The target was a bacterial DNA binding domain-containing protein of the excisionase family. Its site centred on an exposed β-strand, with a helix on one side and the face of the β-sheet on the other. The binder was an 85-residue miniprotein. Every structure and every effect on binding here came from a prediction model, so they are plausible guesses rather than measurements.

Target sequence: MEQYTVEQAAAVLGLHVKTVRNYVRDGRLPAVRVGKRYRIAKDDLAALAGMPPDEAIAPRRAEVSCIVQVDGLSRPELDRVSTMVLGALSGRPSGLRVEFVYDEERAHLKIIVLGGLEESAQVLRVIDALVKE

Starting binder sequence: NPPPPMSAEEVREIVEDVFSEALGPVEVEVWDKGGNTHTFRAYAGPLYLMFMADNLSADELEEQVEEDAEFAREELEEAAAARRQ

Backbone model:
């Protein structure tokens, strides 16, 4: 892997994702923004860690970054879906982020899901069940 | 060590400050779900936003909200572009 996301870099460094984001924001870790995501070069990550690049390779982790687009939901339907999804996430271990962005005039909903593969798959199935009702 | 719990007002101030800087005028509502868990609603132009913060420090919340605001700003631009057609 020649480029890393912030989440992958955090795993390699053994740091919290938010710490790595701070390093990027503060300029301590060079990164290029592509769309909504930062890309960190392998050599820059290794330089920060003080390690050769081959020693910086982390154990395999699967991360999801996806957007679910749902059309035709009314505001009350959105409120029900979002309440159920966010309620299901309450009290669970941190690591999955879900954001709802809704344009009521167009009835256009985007649900942003960021996190681990298993957790994301579970949330996607819940969303599927709720929007089919 | 878990972060100290924040009040809904502290959370609202952080979210409102970050979102207003990124998106212009916003209204932010916060609900305390207990255990340092909060859900948020924000109104930014034509957009209605909802998200949750679970057991975050003030610094962690600010960073999360900065990322949420970036995505919302891009969606606000998409919505505006769609309306010009």
């Amino acid at each position: 892997m020649e480029q890393y996301t912030v989440e992958q870099a955090a795993a390699v460094l053994g740091l919290h994702v938010k710490t790595v984001r701070n390093y990027v924001r503060d300029g301590r870790l060079p990164a290029v923004r592509v769309g909504k995501r930062y890309r960190i070069a392998k050599d820059d990550l290794a330089a920060l860690a003080g390690m050769p690049p081959d020693e910086a390779i982390a154990p395999r982790r699967a991360e999801v970054s996806c957007i679910v687009q749902v059309d035709g939901l009314s505001r009350p339907e959105l409120d029900r879906v979002s309440t159920m999804v966010l309620g299901a996430l309450s009290g669970r271990p941190s690591g999955l982020r879900v954001e709802f962005v809704y344009d009521e005039e167009r009835a256009h909903l985007k649900i942003i899901v960021l996190g681990g593969l298993e957790e994301s798959a579970q949330v996607l199935r819940v969303i599927d069940a709720l929007v089919k009702e | 060590n878990p972060p100290p719990p924040m009040s809904a007002e502290e959370v609202r101030e952080i979210v409102e400050d970050v979102f207003s800087e990124a998106l212009g005028p916003v209204e932010v509502e916060v609900w305390d779900k207990g255990g340092n868990t909060h859900t948020f609603r924000a109104y930014a132009g034509p957009l209605y936003l909802m998200f949750m913060a679970d057991n975050l420090s003030a610094d962690e919340l600010e960073e999360q909200v900065e990322e949420d605001a970036e995505f919302a700003r891009e969606e606000l631009e998409e919505a505006a572009a769609a309306r010009r057609q």

The binder's third strand paired with the target's exposed strand through backbone hydrogen bonds, from binder Tyr48 to target Tyr102 and from binder Met50 to target Phe100. Its second helix lay across the target's sheet and made several salt bridges. Each candidate carried one or two swaps in the parent, meaning the best binder up to that point.

The first candidate was Glu67→Tyr, in the second helix, where the glutamate had formed a salt bridge with target Arg97. The model found it about as likely to bind as the parent, and it was set aside. The tyrosine rested against target Leu114 instead, so a nonpolar contact may have made up for the lost charge pair.

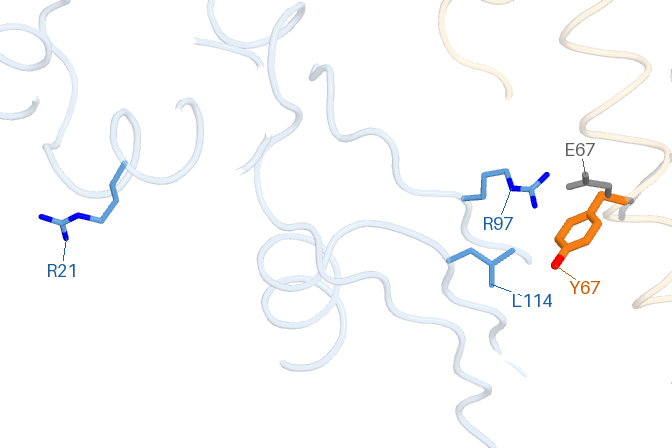
Glu67→Tyr, with the old side chain in gray, the new one in orange, and target Arg21, Arg97 and Leu114 in blue. These views use one predicted model apiece and draw its polar contacts as dashes; a bond that most other predictions lack is treated as absent in the text.

Leu49→Met and Arg83→Lys came together. The leucine, on the third strand, had touched target Val101, while the arginine, at the end of the second helix, had bridged to target Asp103 and Glu105 and leaned on Arg106. Predicted binding was essentially unchanged, and the parent stayed. Methionine still met Val101 and lysine kept only the Glu105 bridge, which suggested that these conservative replacements preserved enough.

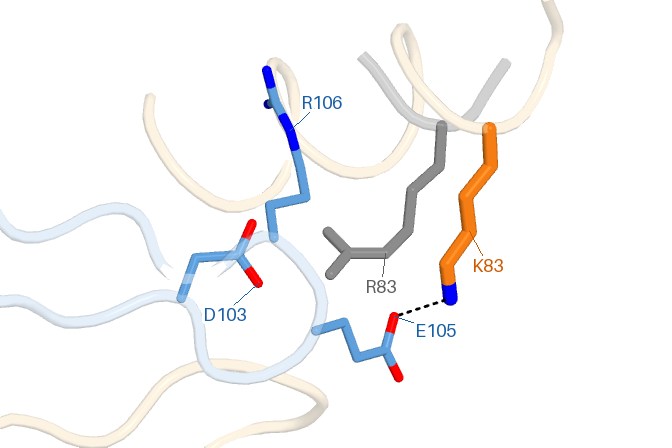
Arg83→Lys beside target Asp103, Glu105 and Arg106.

Pro46→Val altered the loop leading into the third strand, where proline had only grazed target Tyr102, Asp103 and Glu104. By the model, this candidate was less likely to bind. Valine reached target Glu105, while binder Asp68 lost its packing against target Glu99. A greasy, branched side chain may have been a poor exchange for proline's rigidity beside such an acidic patch.

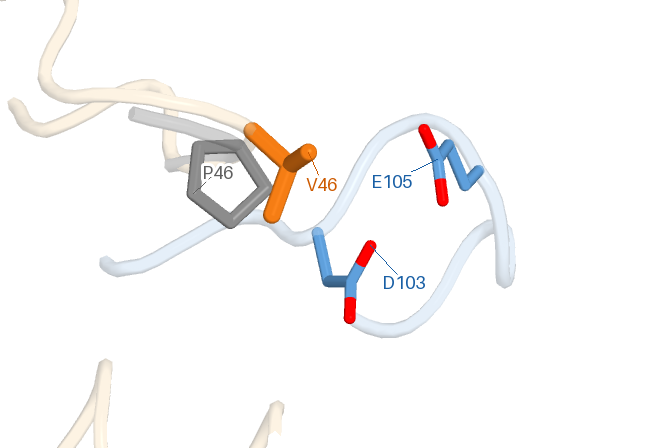
Pro46→Val with target Asp103 and Glu105.

Tyr48→Trp enlarged a third-strand residue that had hydrogen bonded to target Arg75 and Asp79 and nestled against Arg75, Leu78 and Tyr102. The modelled chance of binding hardly moved, so tyrosine stayed. Tryptophan gave up the side-chain hydrogen bonds and added contact with target Phe100, while binder Met50 came away from target Ser82. The gains and losses perhaps cancelled.

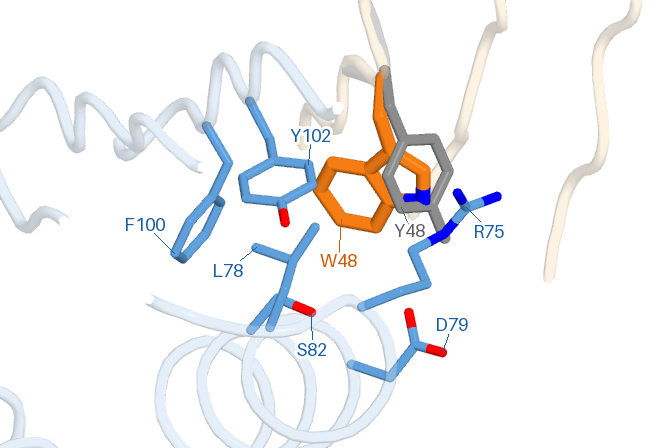
Tyr48→Trp among target Arg75, Leu78, Asp79, Phe100 and Tyr102.

Pro46→Arg returned to the loop proline and its faint contact with target residues 102 to 104. It came out neither more nor less likely to bind in the model and was not kept. The arginine formed salt bridges with target Asp103 and Glu105, but binder Arg83 lost its own bridge to Asp103. A positive charge seemed to suit this patch better than valine had, though it partly took over a job already being done.

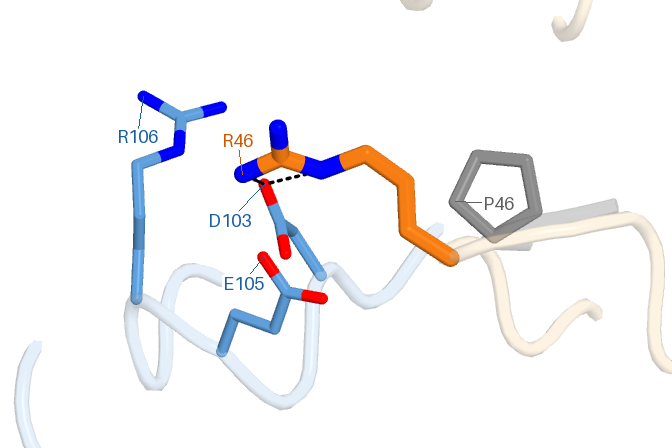
Pro46→Arg near target Asp103, Glu105 and Arg106.

Arg83→Trp put an aromatic ring in place of the helix-end arginine that paired with target Asp103 and Glu105. The model judged binding less likely and could not place the binder with confidence, so no new contacts could be trusted. Since lysine had been tolerated, the lost charge or the ring's bulk was a reasonable suspect.

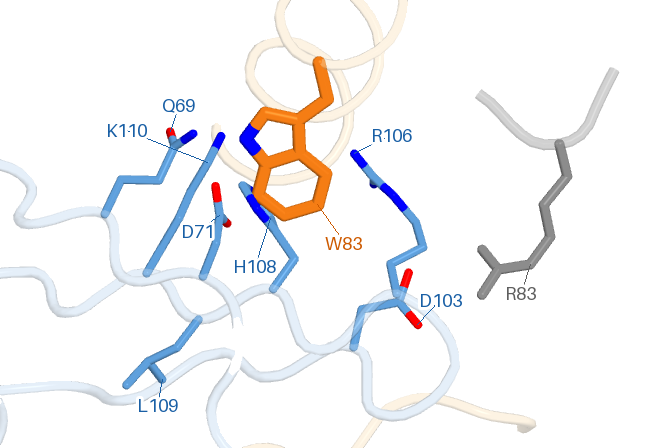
Arg83→Trp, with the variant laid onto the parent's pose, near target Asp103, Arg106, His108 and Lys110.

The next candidate combined Met52→Trp with Glu75→Tyr. The third-strand methionine had lain against Leu89 and Ser90 of the target's helix, and the second-helix glutamate had touched target Val101 and paired with Lys110. This one was predicted to be less likely to bind, and its pose was uncertain. Crowding by either ring, or loss of the salt bridge, could have been responsible.

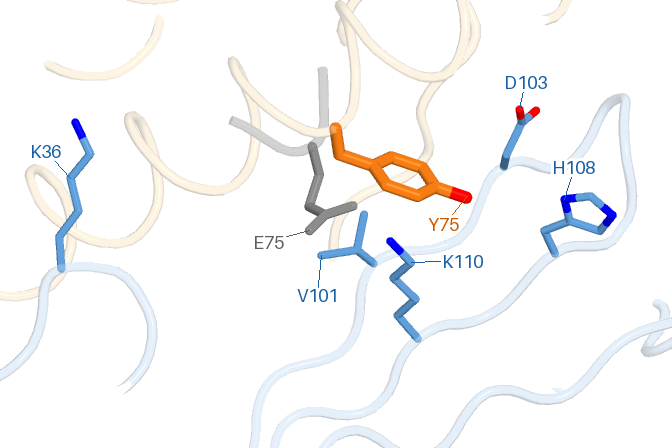
Glu75→Tyr with target Val101, Asp103, His108 and Lys110.

Leu47→Lys changed a third-strand leucine that sat against target Val101 and Asp103. Binding became far less likely, by the model, and no reliable arrangement of the complex emerged. Although the nearby aspartate offered a possible partner for lysine, the position probably needed a nonpolar side chain to cover Val101, where burying a charge would be costly.

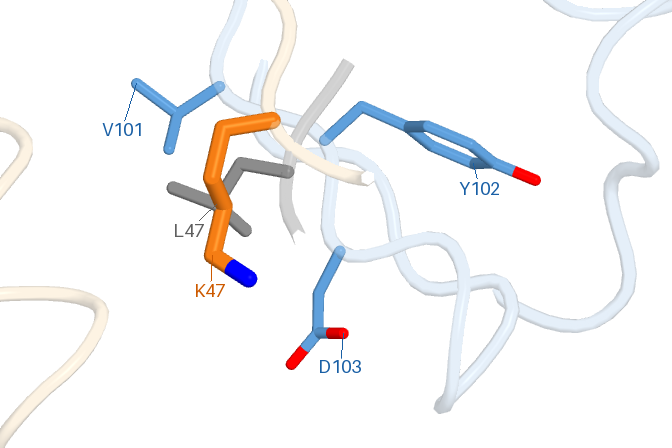
Leu47→Lys next to target Val101, Tyr102 and Asp103.

Tyr48→Ile removed the ring that touched target Arg75, Leu78 and Tyr102, along with its hydrogen bonds to Arg75 and Asp79. The model rated this candidate far more likely to bind, and it became the parent. Isoleucine kept the backbone pairing and the packing against Arg75 and Tyr102. Elsewhere, binder Arg41 gained a salt bridge with target Asp79, and binder Pro46 settled against target Glu105. A compact β-branched residue favors strand geometry and may have let the two proteins seat better than either tyrosine or tryptophan allowed.

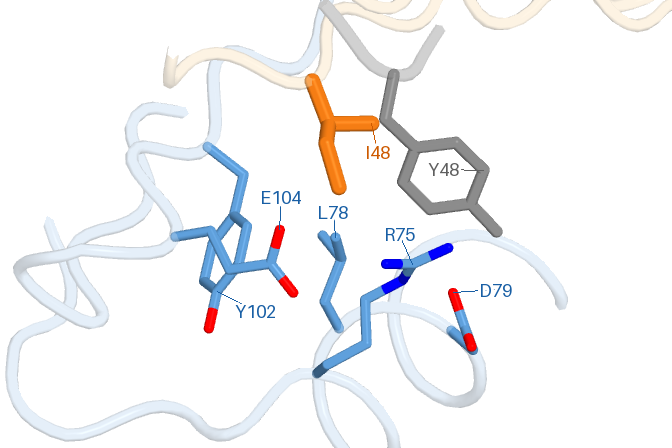
Tyr48→Ile among target Arg75, Leu78, Asp79 and Tyr102.

On that background, Glu75→Met took the charge off the helix residue that touched target Val101 and bridged to Lys110. The predicted likelihood of binding fell. Methionine spread across target Val101, Tyr102, Asp103, His108 and Lys110, but the broader contact apparently did not repay the loss of the salt bridge.

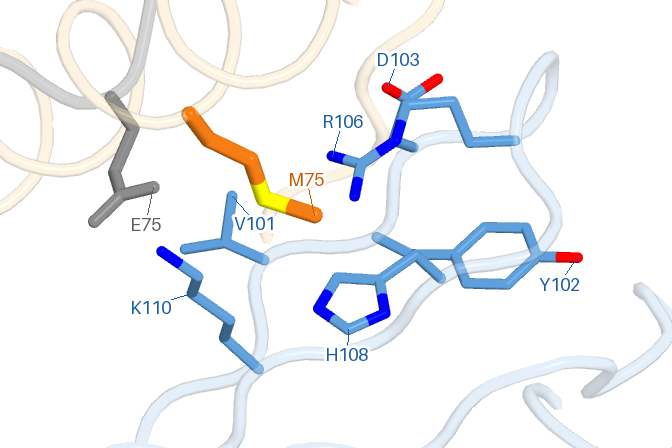
Glu75→Met against target Val101, Tyr102, Asp103, His108 and Lys110.

Arg41→Glu was paired with Asp54→Leu. The arginine, on the second strand, had bridged to target Asp79 while lying close to the like charge of target Arg75, and the third-strand aspartate had only brushed target Arg92 and Pro93. Together the swaps left the design less likely to bind, according to the model. Glu41 now paired with Arg75 but sat near Asp79, and Leu54 made only glancing contact around target Leu89, Ser90 and Arg92. Repulsion from Asp79 or a poorly buried leucine might have hurt, and this candidate could not separate the two.

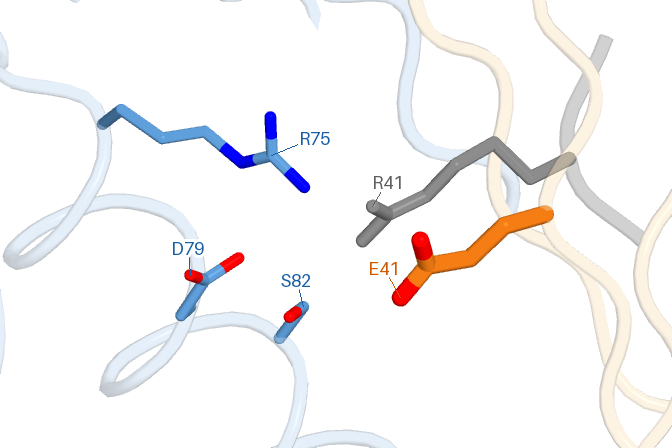
Arg41→Glu facing target Arg75, Asp79 and Ser82.

Phe51→Gly and Glu63→Ser shortened two side chains, a third-strand phenylalanine that had pressed against target Glu99 and a second-helix glutamate that had touched target Lys18. The result was more likely to bind, by the model, and both swaps were carried forward. Gly51 scarcely reached target Leu86 and Val98, Ser63 had no lasting partner, and binder Asp68 regained its contact with Glu99. Removing the ring may have let the helix sit closer to the target's sheet, though neither swap was tested alone.

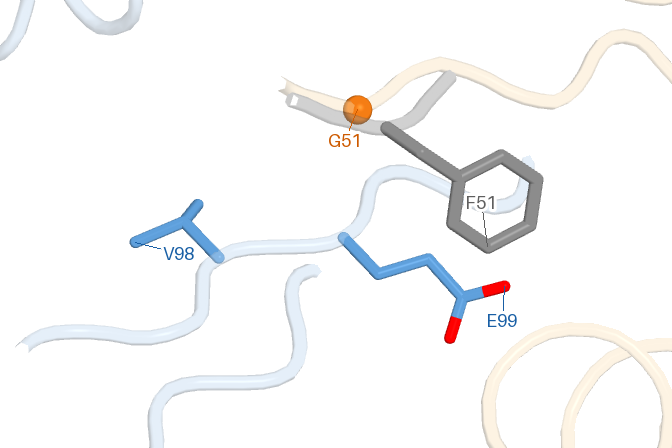
Phe51→Gly beside target Val98 and Glu99.

Arg41→Asp then changed only the arginine that lay near target Arg75 and paired with Asp79. The model made this candidate less likely to bind than its parent. Aspartate found no stable contact, and binder Met50 lost touch with target Ser82. Both candidates with an acid at position 41 had now fared poorly, consistent with negative charge being unwelcome in the vicinity of Asp79.

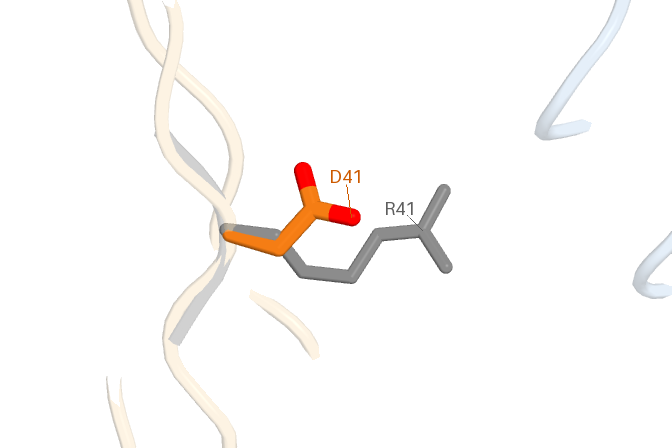
Arg41→Asp, with the parent laid onto the new pose and no target residue close enough to draw.

Gly51→Ser restored a small side chain where glycine had just skimmed target Leu86 and Val98. The computed prospect of binding stayed about level, and glycine remained. Serine hydrogen bonded to the backbone of Val98, and binder Ala82 picked up target Arg106. There seemed to be room for a small residue, but the new bond may only have replaced one made with water.

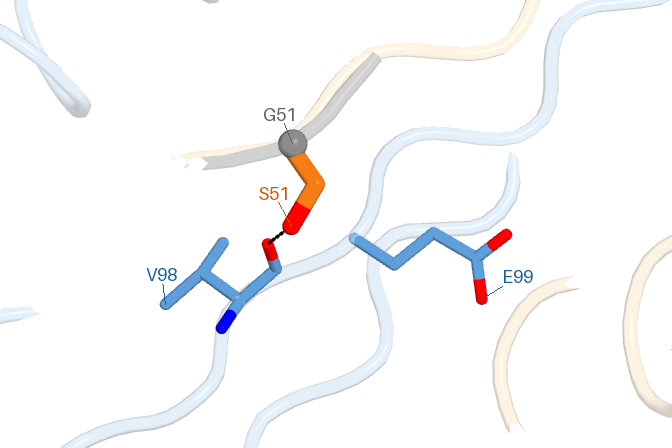
Gly51→Ser by target Val98 and Glu99, with the parent laid onto the new pose.

Gly51→Thr, at the same lightly engaged position, was tried with Glu75→Asp. In this parent the glutamate touched target Val101, bridged to Arg106 and Lys110, and lay near Asp103. The model saw little difference in the likelihood of binding, and neither swap was adopted. Threonine bonded to the backbone of target Val98 and touched Glu99, while aspartate held on to Val101 and the Lys110 bridge. Binder Phe71 and Ala72 gained contacts, but binder Glu78 lost its bridge to Lys110. Retaining the acid may explain why aspartate was tolerated where methionine had not been.

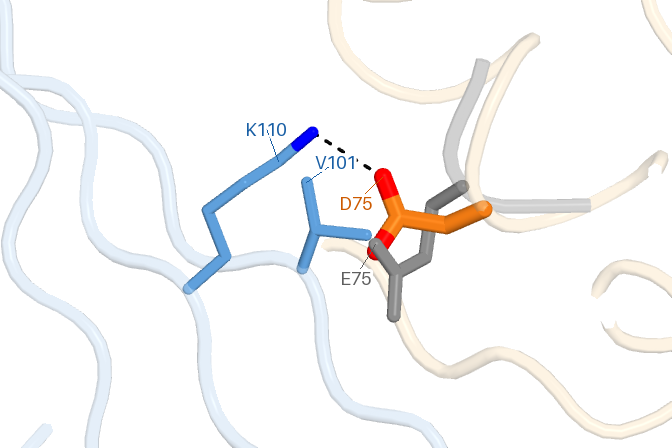
Glu75→Asp with target Val101 and Lys110, the parent laid onto the new pose.

Asp68→Phe replaced a second-helix residue that formed a salt bridge with target Arg97 but also pressed against the like-charged Glu99. Binding was more likely in the model's estimate, and this candidate became the parent. The ring lay across target Glu99 and Val101, although binder Glu78 lost its bridge to target Lys110. The swap probably both relieved the repulsion between two acids and covered nonpolar surface on the target's strand.

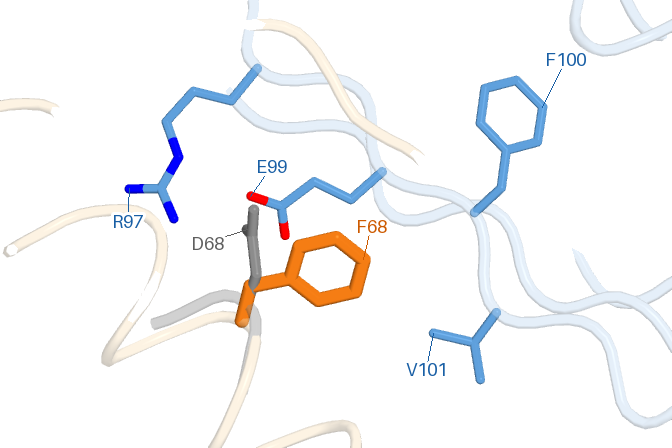
Asp68→Phe over target Arg97, Glu99, Phe100 and Val101.

Arg41→Ala trimmed away the side chain that bridged to target Asp79 beside target Arg75. By the model it was about equally likely to bind, and the arginine was retained. Alanine made no consistent contact, and binder Thr37 came off target Ser90. The bridge therefore looked dispensable, perhaps because repulsion from Arg75 offset it, and the earlier trouble at this position more plausibly came from adding an acid than from losing the arginine.

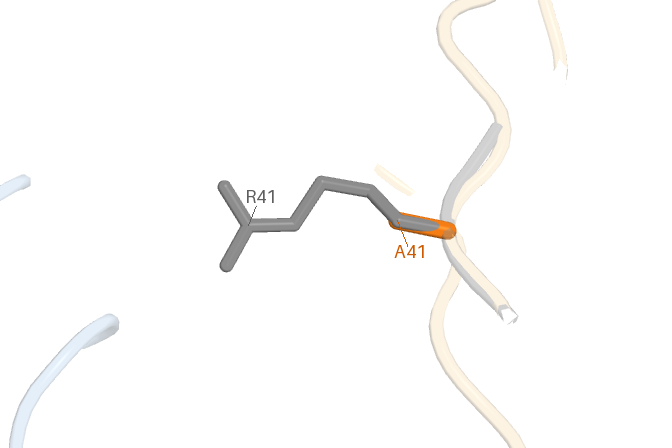
Arg41→Ala, with the parent laid onto the new pose and no target residue within drawing distance.

Phe68→Lys put a positive charge where the ring had covered target Glu99 and Val101. That lowered the modelled likelihood of binding, so phenylalanine stayed. Lysine formed a salt bridge with Glu99 and a hydrogen bond to the backbone of target Phe100, and binder Glu78 recovered its bridge to target Lys110, but position 68 no longer touched Val101. Nonpolar cover appeared to be worth more here than added polar bonds.

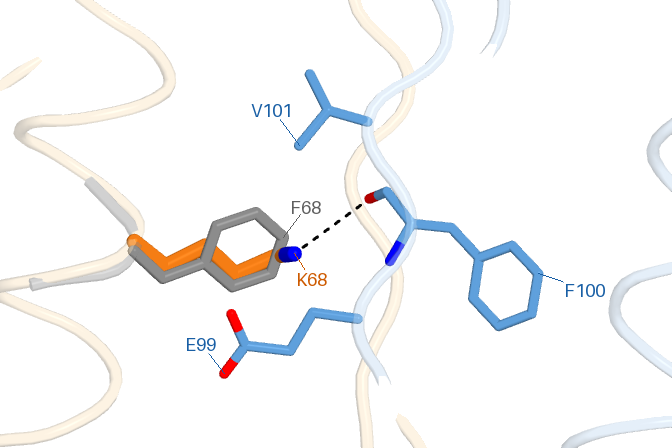
Phe68→Lys with target Glu99, Phe100 and Val101.

The best design overall carried Tyr48→Ile, Phe51→Gly, Glu63→Ser and Asp68→Phe. By the model it was far more likely to bind than the starting design, and its interface was predicted with confidence.

Final binder sequence: NPPPPMSAEEVREIVEDVFSEALGPVEVEVWDKGGNTHTFRAYAGPLILMGMADNLSADELESQVEEFAEFAREELEEAAAARRQ

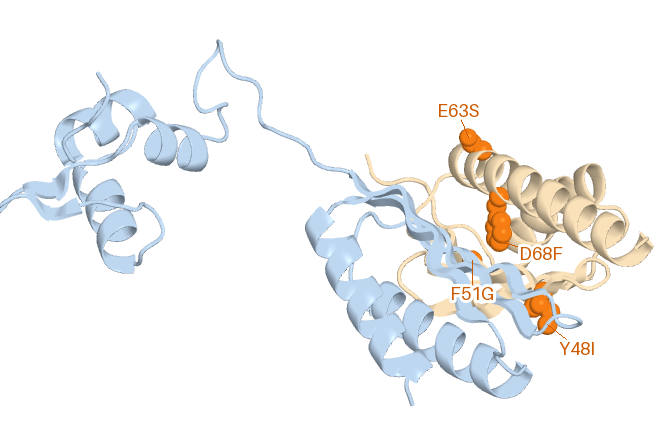
The whole final complex, with the target in pale blue, the binder in pale orange, and the side chains that differ from the start as orange spheres.

Taken together, the predictions favored a binder strand paired with target Phe100 and Tyr102, with nonpolar side chains on both faces. On the binder, that meant leucine at 47 and leucine or methionine at 49 against target Val101, and a compact isoleucine rather than an aromatic at 48. Binder Met50 and Met52 met the target's helix, though neither was varied alone. Small residues suited position 51, with the caveat that glycine arrived together with Ser63.

Along the binder's helix, the predictions favored phenylalanine at 68, joining Phe71 over target Val101, an acid at 75 to pair with target Lys110, and arginine or lysine at 83 near target Glu105. They argued against lysine at 47, valine at 46, an acid at 41, tryptophan at 83, and giving up the ring at 68 for a charge. Extra salt bridges and hydrogen bonds were no dependable guide, and the model seemed to prefer a well-seated strand with its nonpolar surface covered.